How can a small helical protein grip a surface where exposed tyrosines and nonpolar patches lie among lysines, arginines and glutamates? This site on AdhR, an HTH-type transcriptional regulator from Bacillota, poses that problem: covering nonpolar surface generally pays, while taking water from charged groups carries a cost.

The target sequence: MEYTIKQAAEKMNLTAYTLRYYDKEGLLPFVERDSAGNRLFTENDIEWLGLICCLKNTGMPIRKIKKFIQGALEGEHTLQSRVEMLLEHRNAVLKQMEELNKNLEKINHKINYYSGCLDTYKSSQHSQAH

The starting design, a 67-residue minibinder with two helices: MLTKEELEKLFNEAAKAHYKFDSYLDDNQDKFSPLKYFNLMQNNFDYFMEILKFLEEEFEELEEEEQ

Computed backbone of the complex, before any changes:
């Protein structure tokens, strides 16, 4: 099945201009054109685009995404470097998650604190009847 | 009124600016906490995407006026 650039953009929740930008930057090297010059996206192109979106949405710099794509075009001899790039990126994501989790723990502490204050307040409302 | 050539120039300038700051953040990742780095990276990209959305609307509007 083949998709137009508008259909591919809608499927990925992006604009057509975002896909044109990705193509201009060399991130969509496998996308072909029909006889009229329109870009046609295959299912494989959609899967490839999904990876690019994942990497970008998790904070991978454009330069590193371009390097990853260039490695893929060069073939299997770059597999080790591509795995190393993804491992490094995973570590960056884990550090982001760790920092966010520390913030969540602070929120949980405040919930416990104010829940206790609420219980005390409710108890004082009943004891004040005396 | 902007021409197609002027819209393309604005696109290229916006893309260049985004790439420059994206590259700066990549080169200086250790100067930020992980979340601050992530927020800066994504804010830079989100701002660029809003510019692209505006440019797409202007380009489509220009084509309608020519018809």
């Amino acid at each position: 099945m083949e998709y137009t650039i508008k259909q591919a953009a809608e499927k990925m929740n992006l604009t057509a201009y975002t896909l044109r930008y990705y193509d201009k930057e060399g991130l969509l090297p496998f996308v072909e054109r029909d006889s009229a010059g329109n870009r046609l996206f295959t299912e494989n192109d959609i899967e490839w685009l999904g990876l690019i979106c994942c990497l970008k949405n998790t904070g991978m710099p454009i330069r590193k995404i371009k390097k990853f794509i260039q490695g893929a075009l060069e073939g299997e001899h770059t597999l080790q470097s591509r795995v190393e790039m993804l491992l490094e990126h995973r570590n960056a994501v884990l550090k982001q998650m760790e920092e966010l989790n520390k913030n969540l723990e602070k929120i949980n502490h405040k919930i416990n604190y104010y829940s206790g204050c609420l219980d005390t307040y409710k108890s004082s409302q009943h004891s004040q009847a005396h | 009124m902007l021409t197609k050539e002027e819209l393309e120039k604005l696109f290229n300038e916006a893309a260049k600016a985004h790439y420059k700051f994206d590259s700066y953040l990549d080169d200086n990742q250790d100067k930020f906490s992980p979340l601050k780095y992530f927020n800066l990276m994504q804010n830079n990209f989100d701002y660029f995407m809003e510019i692209l959305k505006f440019l797409e609307e202007e380009f489509e509007e220009l084509e309608e006026e020519e018809q």

All structures and binding outcomes here are computed predictions, not measurements. Each trial edits the baseline, the best design so far. Target residues are marked as such; all others belong to the binder.

## Trial 1

If built, would Ser23Asp + Phe45Asp outbind the baseline? Probably not; it is predicted to fall far short. Asp23 forms a salt bridge with target Arg63, and Asp45 trades packing against target Lys56 for another. However, Asp22 loses its own bridge to that lysine, so the new acid may merely displace an existing partner while sacrificing an aromatic contact.

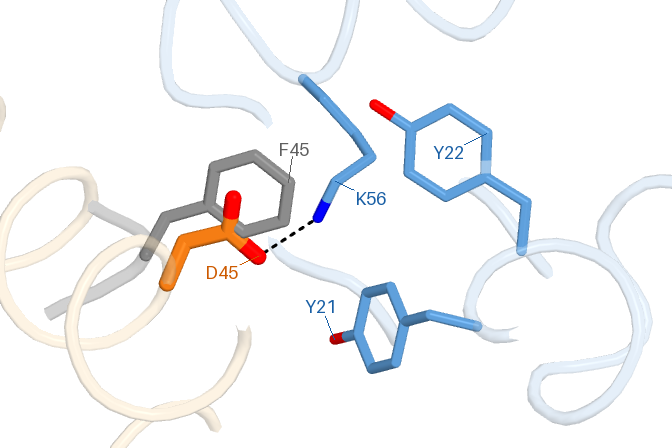
Phe45Asp, old side chain gray and new orange, with target Tyr21, Tyr22 and Lys56 in blue. Each close-up shows one of several predicted models, with close polar atoms joined by dashes; only those that persist from model to model count as bonds in the text.

## Trial 2

Does Phe45Gln + Glu56Trp impair binding? Yes, severely, by prediction. In the baseline, Phe45 lies against target Lys56 and Glu56 hydrogen-bonds to the backbone of target Tyr17. The variant cannot be placed reliably, so loss of these helix 2 contacts is only a plausible cause.

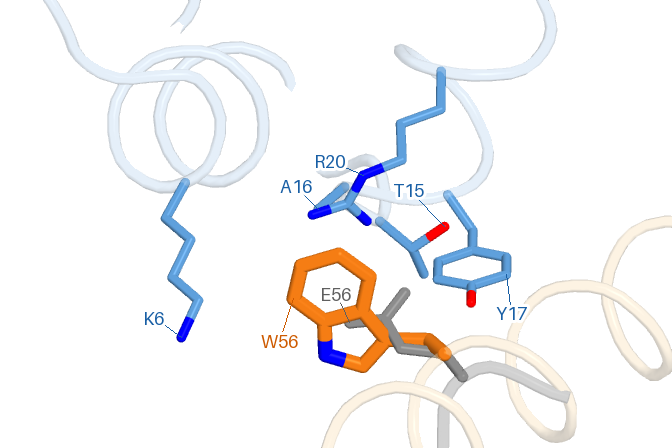
Glu56Trp, overlaid on the earlier pose, near target Thr15, Ala16 and Tyr17.

## Trial 3

Does Asp27Asn + Phe38Tyr strengthen or weaken the complex? It greatly weakens the modelled complex. Tyr38 keeps the ring's packing and adds a hydrogen bond to the backbone of target Asn57, while Asn27 reduces a salt bridge with target Arg63 to a hydrogen bond. Losing the charge, or desolvating the hydroxyl, may outweigh the gain.

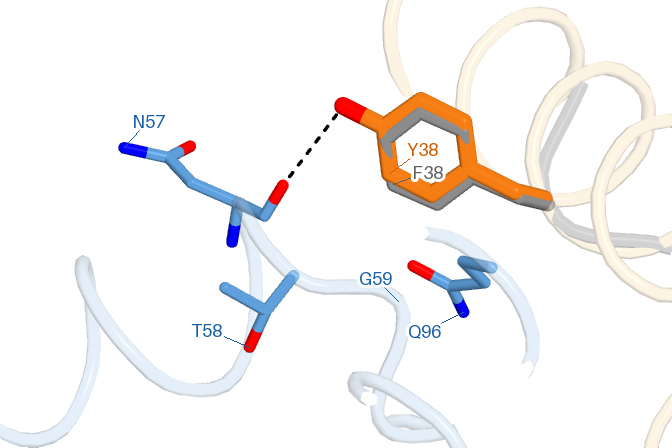
Phe38Tyr with target Asn57, Thr58, Gly59 and Gln96.

## Trial 4

Would Glu8Lys + Asp27Asn + Leu52Asp hurt the binder's grip? Yes, it is predicted to hurt badly, leaving the bound arrangement uncertain. Glu8 has no steady contact to lose, but Asp27 again gives up its charge, and an acid probably cannot replace Leu52's packing against target Tyr17 and Thr18.

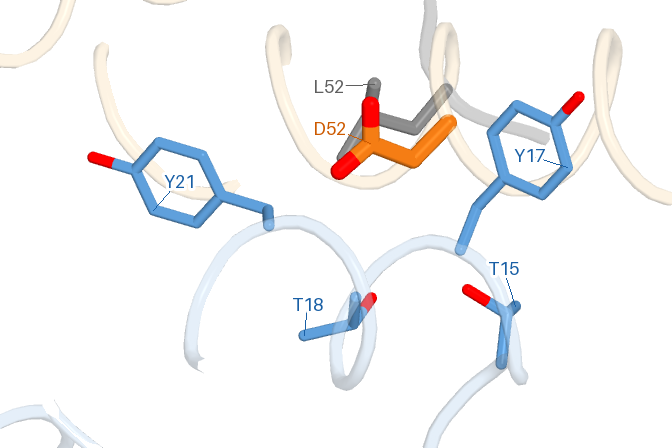
Leu52Asp, overlaid on the earlier pose, near target Tyr17 and Thr18.

## Trial 5

What is expected of Ala15Leu + Asp27Tyr + Met49His? Probably much diminished binding, with no dependable structure to inspect. Leucine may crowd target Tyr21 where alanine fits, tyrosine cannot balance the charge of target Arg63, and histidine replaces flexible methionine against target Thr18.

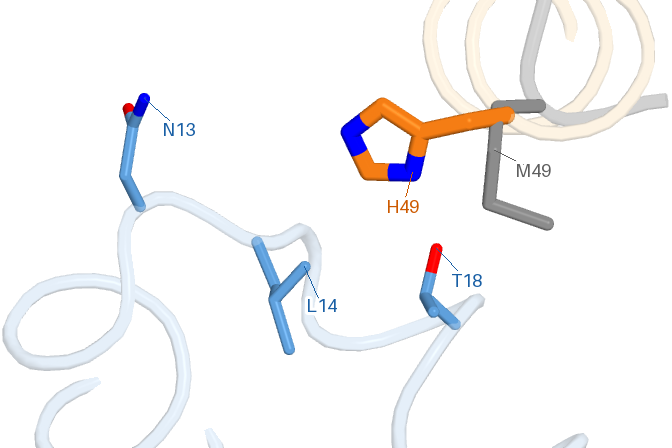
Met49His with target Asn13, Leu14 and Thr18.

## Trial 6

Would a Ser23Val + Asp27Leu variant beat the baseline? Probably not; its predicted binding is far weaker. Leu27 touches target Arg63 without the salt bridge, and Val23 only grazes it, where serine nestles against it. Glu56 also loses its hydrogen bond to target Tyr17. The arginine seems to prefer polar partners.

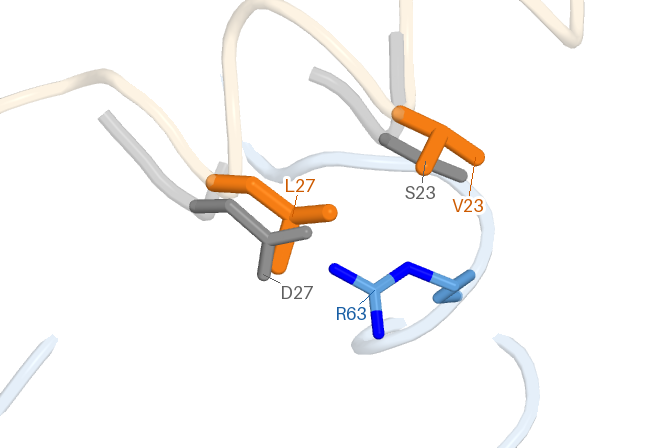
Ser23Val + Asp27Leu beside target Arg63.

## Trial 7

Does Phe45Tyr + Phe48His + Leu55Arg impair binding? Yes, computed binding drops sharply, and the new contacts are uncertain. The original phenylalanines cover target Lys56 and Tyr21, while Leu55 skims target Tyr17. Together the edits probably make this face of helix 2 too polar.

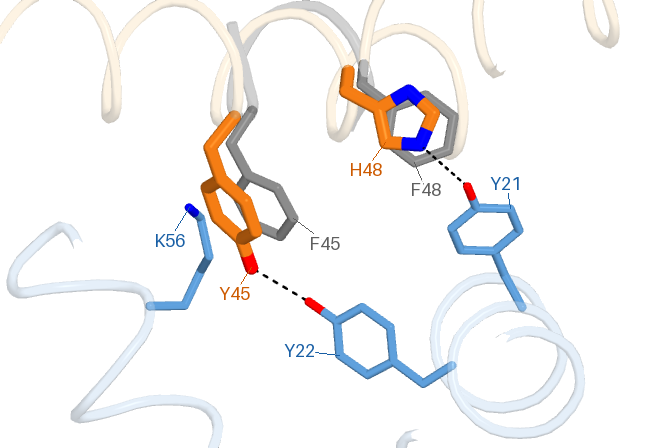
Phe45Tyr + Phe48His with target Tyr21, Tyr22 and Lys56.

## Trial 8

Is the complex stronger or weaker with Asn12Gln + Asp26Trp? Much weaker, in the prediction. Gln12 drops the hydrogen bond to target Lys24. Trp26 rests on target Pro61 and Lys64 but forfeits the salt bridges to target Arg63 and Lys64, suggesting that bulk substitutes poorly for charge here.

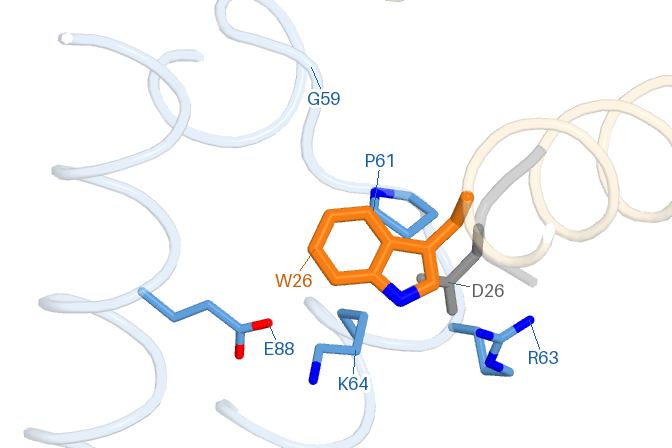
Asp26Trp with target Pro61, Arg63 and Lys64.

## Trial 9

Would Phe11Ile + Tyr19His + Asp27Thr hurt binding? Yes, a large loss is predicted. In the baseline, Phe11 spans target Tyr17, Tyr21 and Lys24, Tyr19 meets target Ile62 and Arg63, and Asp27 pairs with that arginine. No trustworthy arrangement emerges, perhaps because so much of helix 1's contact face changes together.

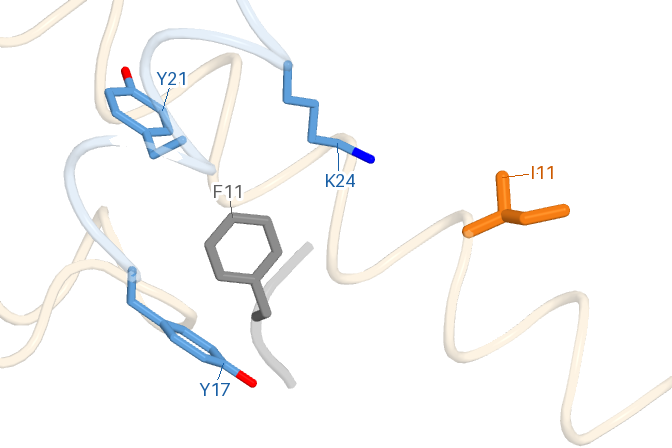
Phe11Ile, overlaid on the earlier pose, near target Tyr17, Tyr21 and Lys24.

## Trial 10

What should follow from Asp26Ser + Gln29Met + Phe48His? Probably far poorer binding, with the binder's position unresolved. Gln29 is peripheral, so likelier causes are the missing charge beside target Arg63 and Lys64 and the more polar ring facing target Tyr21.

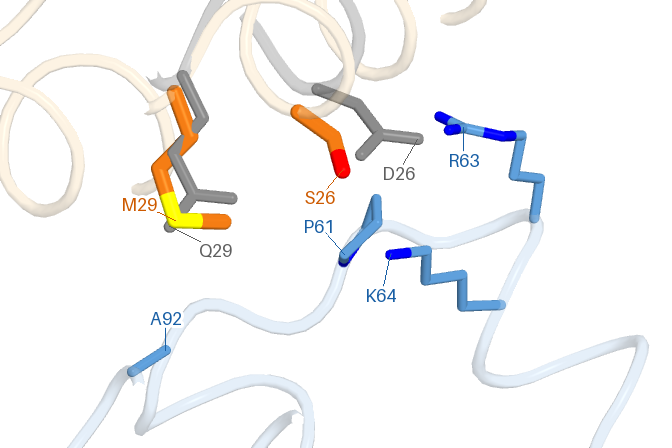
Asp26Ser + Gln29Met with target Pro61, Arg63, Lys64 and Ala92.

## Trial 11

If made, would Ser23Asn + Leu35Ser + Leu55Ala bind better than the baseline? Probably not; it is expected to trail far behind. Ser23 normally contacts target Arg63, and Leu35 target Glu99. Shortening the leucines may cost packing, though the variant's placement is too doubtful to confirm this.

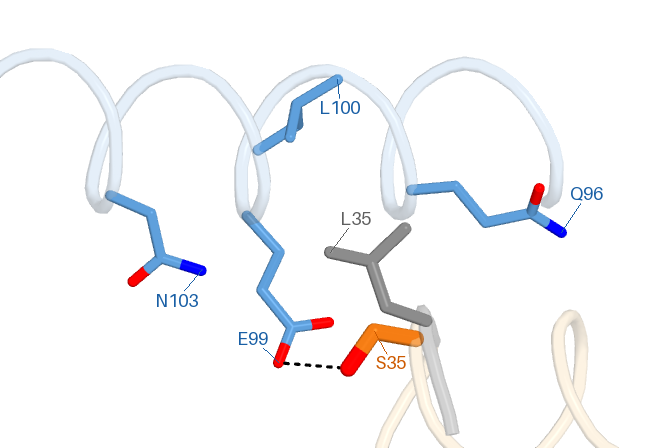
Leu35Ser with target Gln96, Glu99 and Leu100.

## Trial 12

Does Ser23Gln + Phe45Asp impair binding? Yes, heavily, in the model. Gln23 stays against target Arg63, while Asp45 again pairs with target Lys56 as Asp22 loses that bridge. The repeat of trial 1 points toward Phe45Asp, although neither trial isolates it.

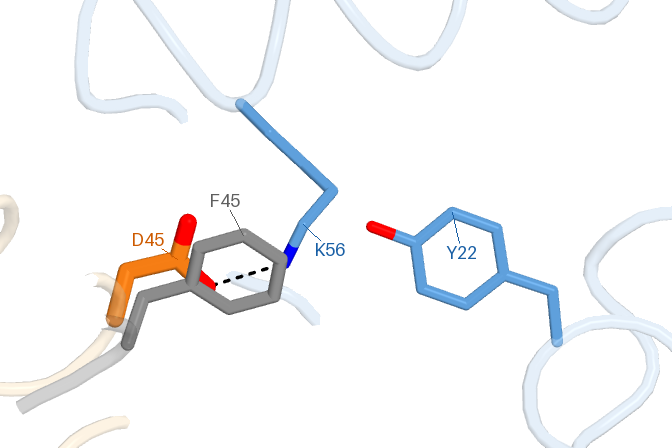
Phe45Asp with target Tyr22 and Lys56.

## Trial 13

Does Ala15Ser + Lys36Glu + Gln42Met strengthen or weaken the complex? It is predicted to strengthen it greatly, and all three edits enter the baseline. Ser15 keeps alanine's contact with target Tyr21 and reaches target Lys24. Met42 settles against target Asn57, which glutamine only brushes, and Tyr19 gains contact with target Glu25. Glu36, replacing a lysine with no steady contact, just grazes target Glu99. Closer packing may contribute, but these modest changes do not fully explain the gain or single out an edit.

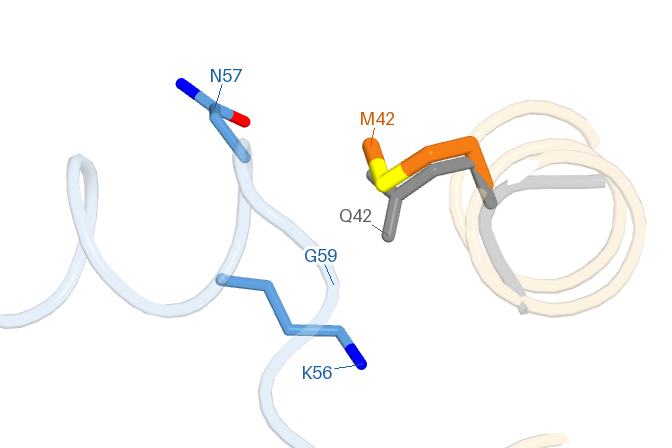
Gln42Met with target Lys56, Asn57 and Gly59.

## Trial 14

Would Asp26Ala + Leu52Ala loosen the binder's hold? Yes, a steep loss is predicted. Ala26 retains target Pro61 but no salt bridges, and Ala52 touches target Thr15 instead of Tyr17 and Thr18. Methyl groups apparently cannot stand in for the charge and bulk removed.

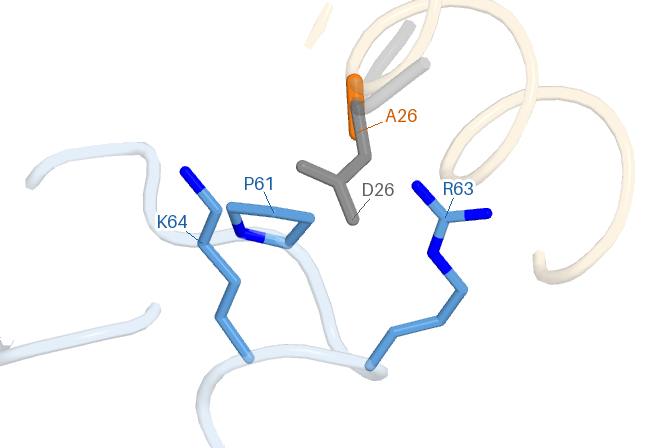
Asp26Ala with target Pro61, Arg63 and Lys64.

## Trial 15

What is the expected outcome of Leu7Ile + Tyr19Thr? Probably improved binding, so both edits are carried forward. Ile7 lies against target Tyr17, which leucine hardly reaches. Thr19 gives up tyrosine's contacts with target Ile62 and Arg63 but hydrogen-bonds to target Tyr21 and Glu25. Glu8 and Asn12 gain hydrogen bonds to target Tyr17 and Lys24, respectively, suggesting that the pair seats helix 1 better.

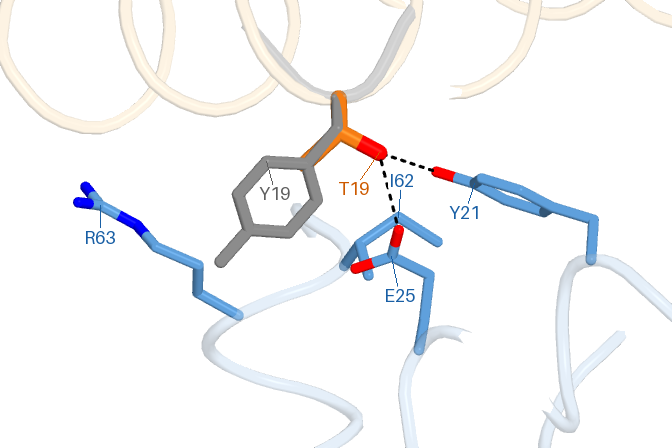
Tyr19Thr with target Tyr21, Glu25, Ile62 and Arg63.

## Trial 16

Would a Ser23Trp + Leu35Tyr + Leu52Val variant outbind the baseline? Probably not; it is predicted to fall short. Trp23 preserves serine's contacts with target Arg63. However, Tyr35 loses target Leu100 and the backbone hydrogen bond with target Glu99, and Val52 no longer reaches target Thr18. Leucine's shape seems to suit both helix 2 positions better.

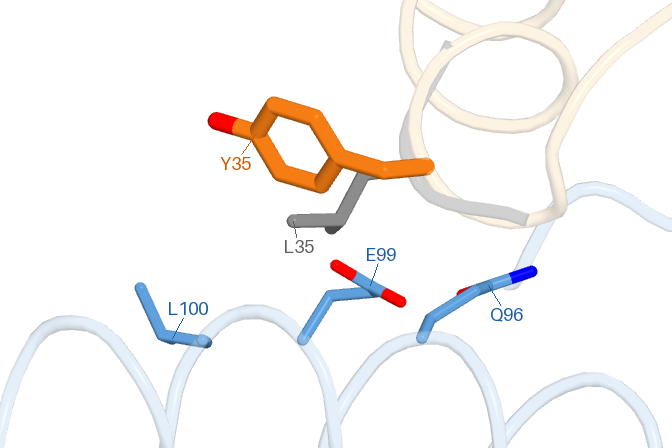
Leu35Tyr with target Gln96, Glu99 and Leu100.

## Trial 17

Is binding impaired by Asp22Asn + Ser23Leu? Yes, predicted binding is far worse. Asn22 still touches target Ile62 but loses the hydrogen bond to its backbone and the salt bridge to target Lys56. Leu23 loses the backbone hydrogen bond with target Arg63. Since asparagine is about aspartate's size, charge may be what matters at position 22.

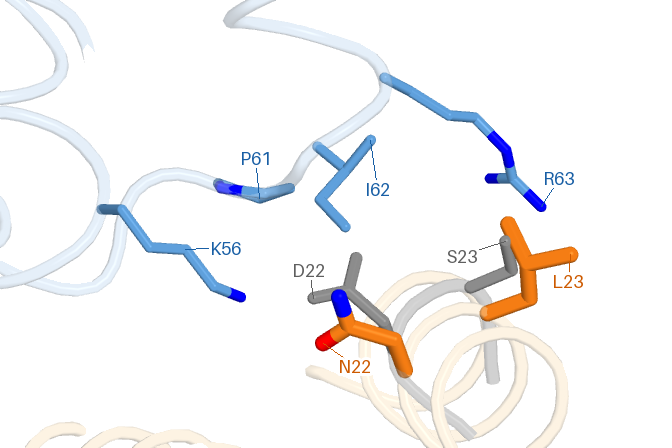
Asp22Asn + Ser23Leu with target Lys56, Pro61, Ile62 and Arg63.

## Trial 18

Does Asp26Tyr + Phe48Met tighten or loosen the complex? The computed complex is much looser. Met48 maintains contact with target Tyr21, whereas Tyr26 lies on target Pro61 and Lys64 without aspartate's salt bridges. As in trial 8, the missing acid is the leading suspect.

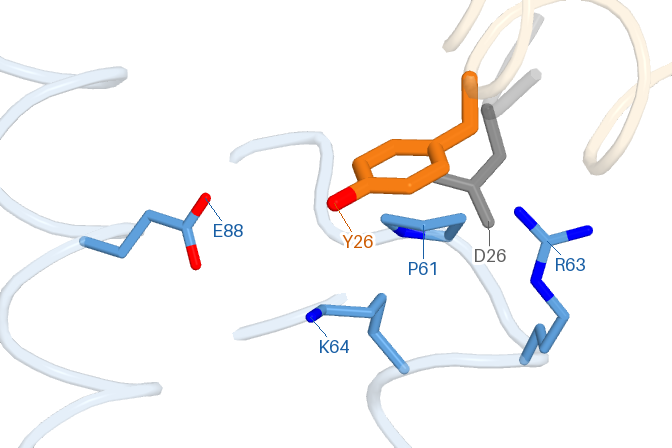
Asp26Tyr with target Pro61, Arg63 and Lys64.

## Trial 19

Would Gln29Arg + Phe59Leu hurt binding? No real effect is predicted, and the baseline stands. Both original residues make only glancing contact. Leu59 now rests on target Tyr17, while Arg29 brings a like charge near target Lys64. These effects may cancel, or both may be small.

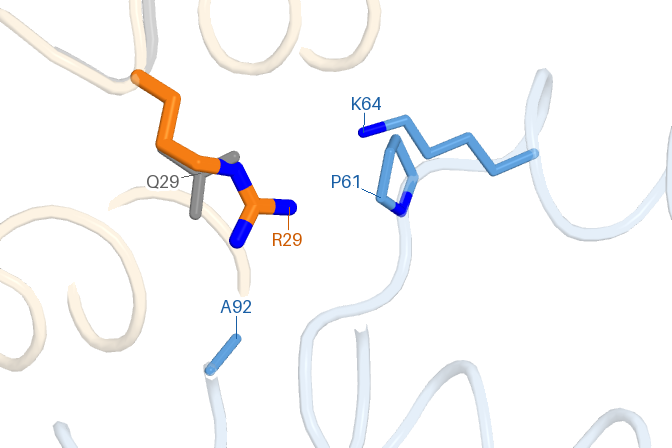
Gln29Arg with target Pro61, Lys64 and Ala92.

## What the target wants

The best design carries Leu7Ile + Ala15Ser + Tyr19Thr + Lys36Glu + Gln42Met and is predicted to bind far better than the start.

Its sequence: MLTKEEIEKLFNEASKAHTKFDSYLDDNQDKFSPLEYFNLMMNNFDYFMEILKFLEEEFEELEEEEQ

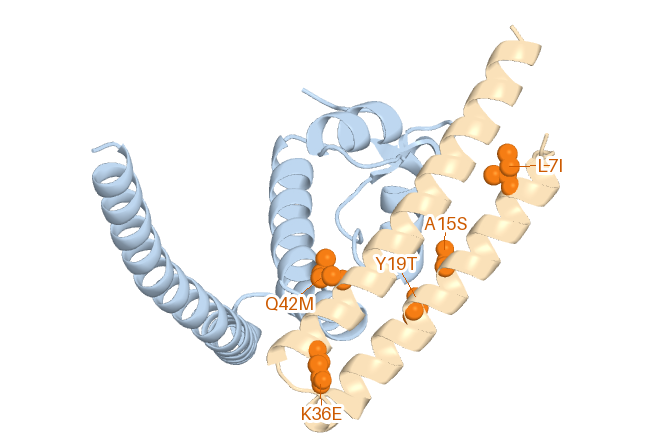
The final complex, target pale blue and binder pale orange, with side chains that differ from the start as orange spheres.

The predictions favor acids on helix 1 facing the target's basic patch: Asp22 for target Lys56, Asp26 for target Arg63 and Lys64, and Asp27 for target Arg63. They also favor nonpolar cover for target Tyr17, Thr18 and Tyr21, supplied by Ile7, Phe11, Phe48, Met49 and Leu52, with small polar Ser15 and Thr19 alongside. Along helix 2, Leu35, Phe38, Met42 and Phe45 provide further packing, and Glu56 hydrogen-bonds to the target's backbone.

Because the edits come in groups, each positional preference remains an inference. Within that limit, the predictions advise against neutralizing those helix 1 acids, adding a rival acid at position 45, or making the contacting leucines and core phenylalanines smaller or more polar.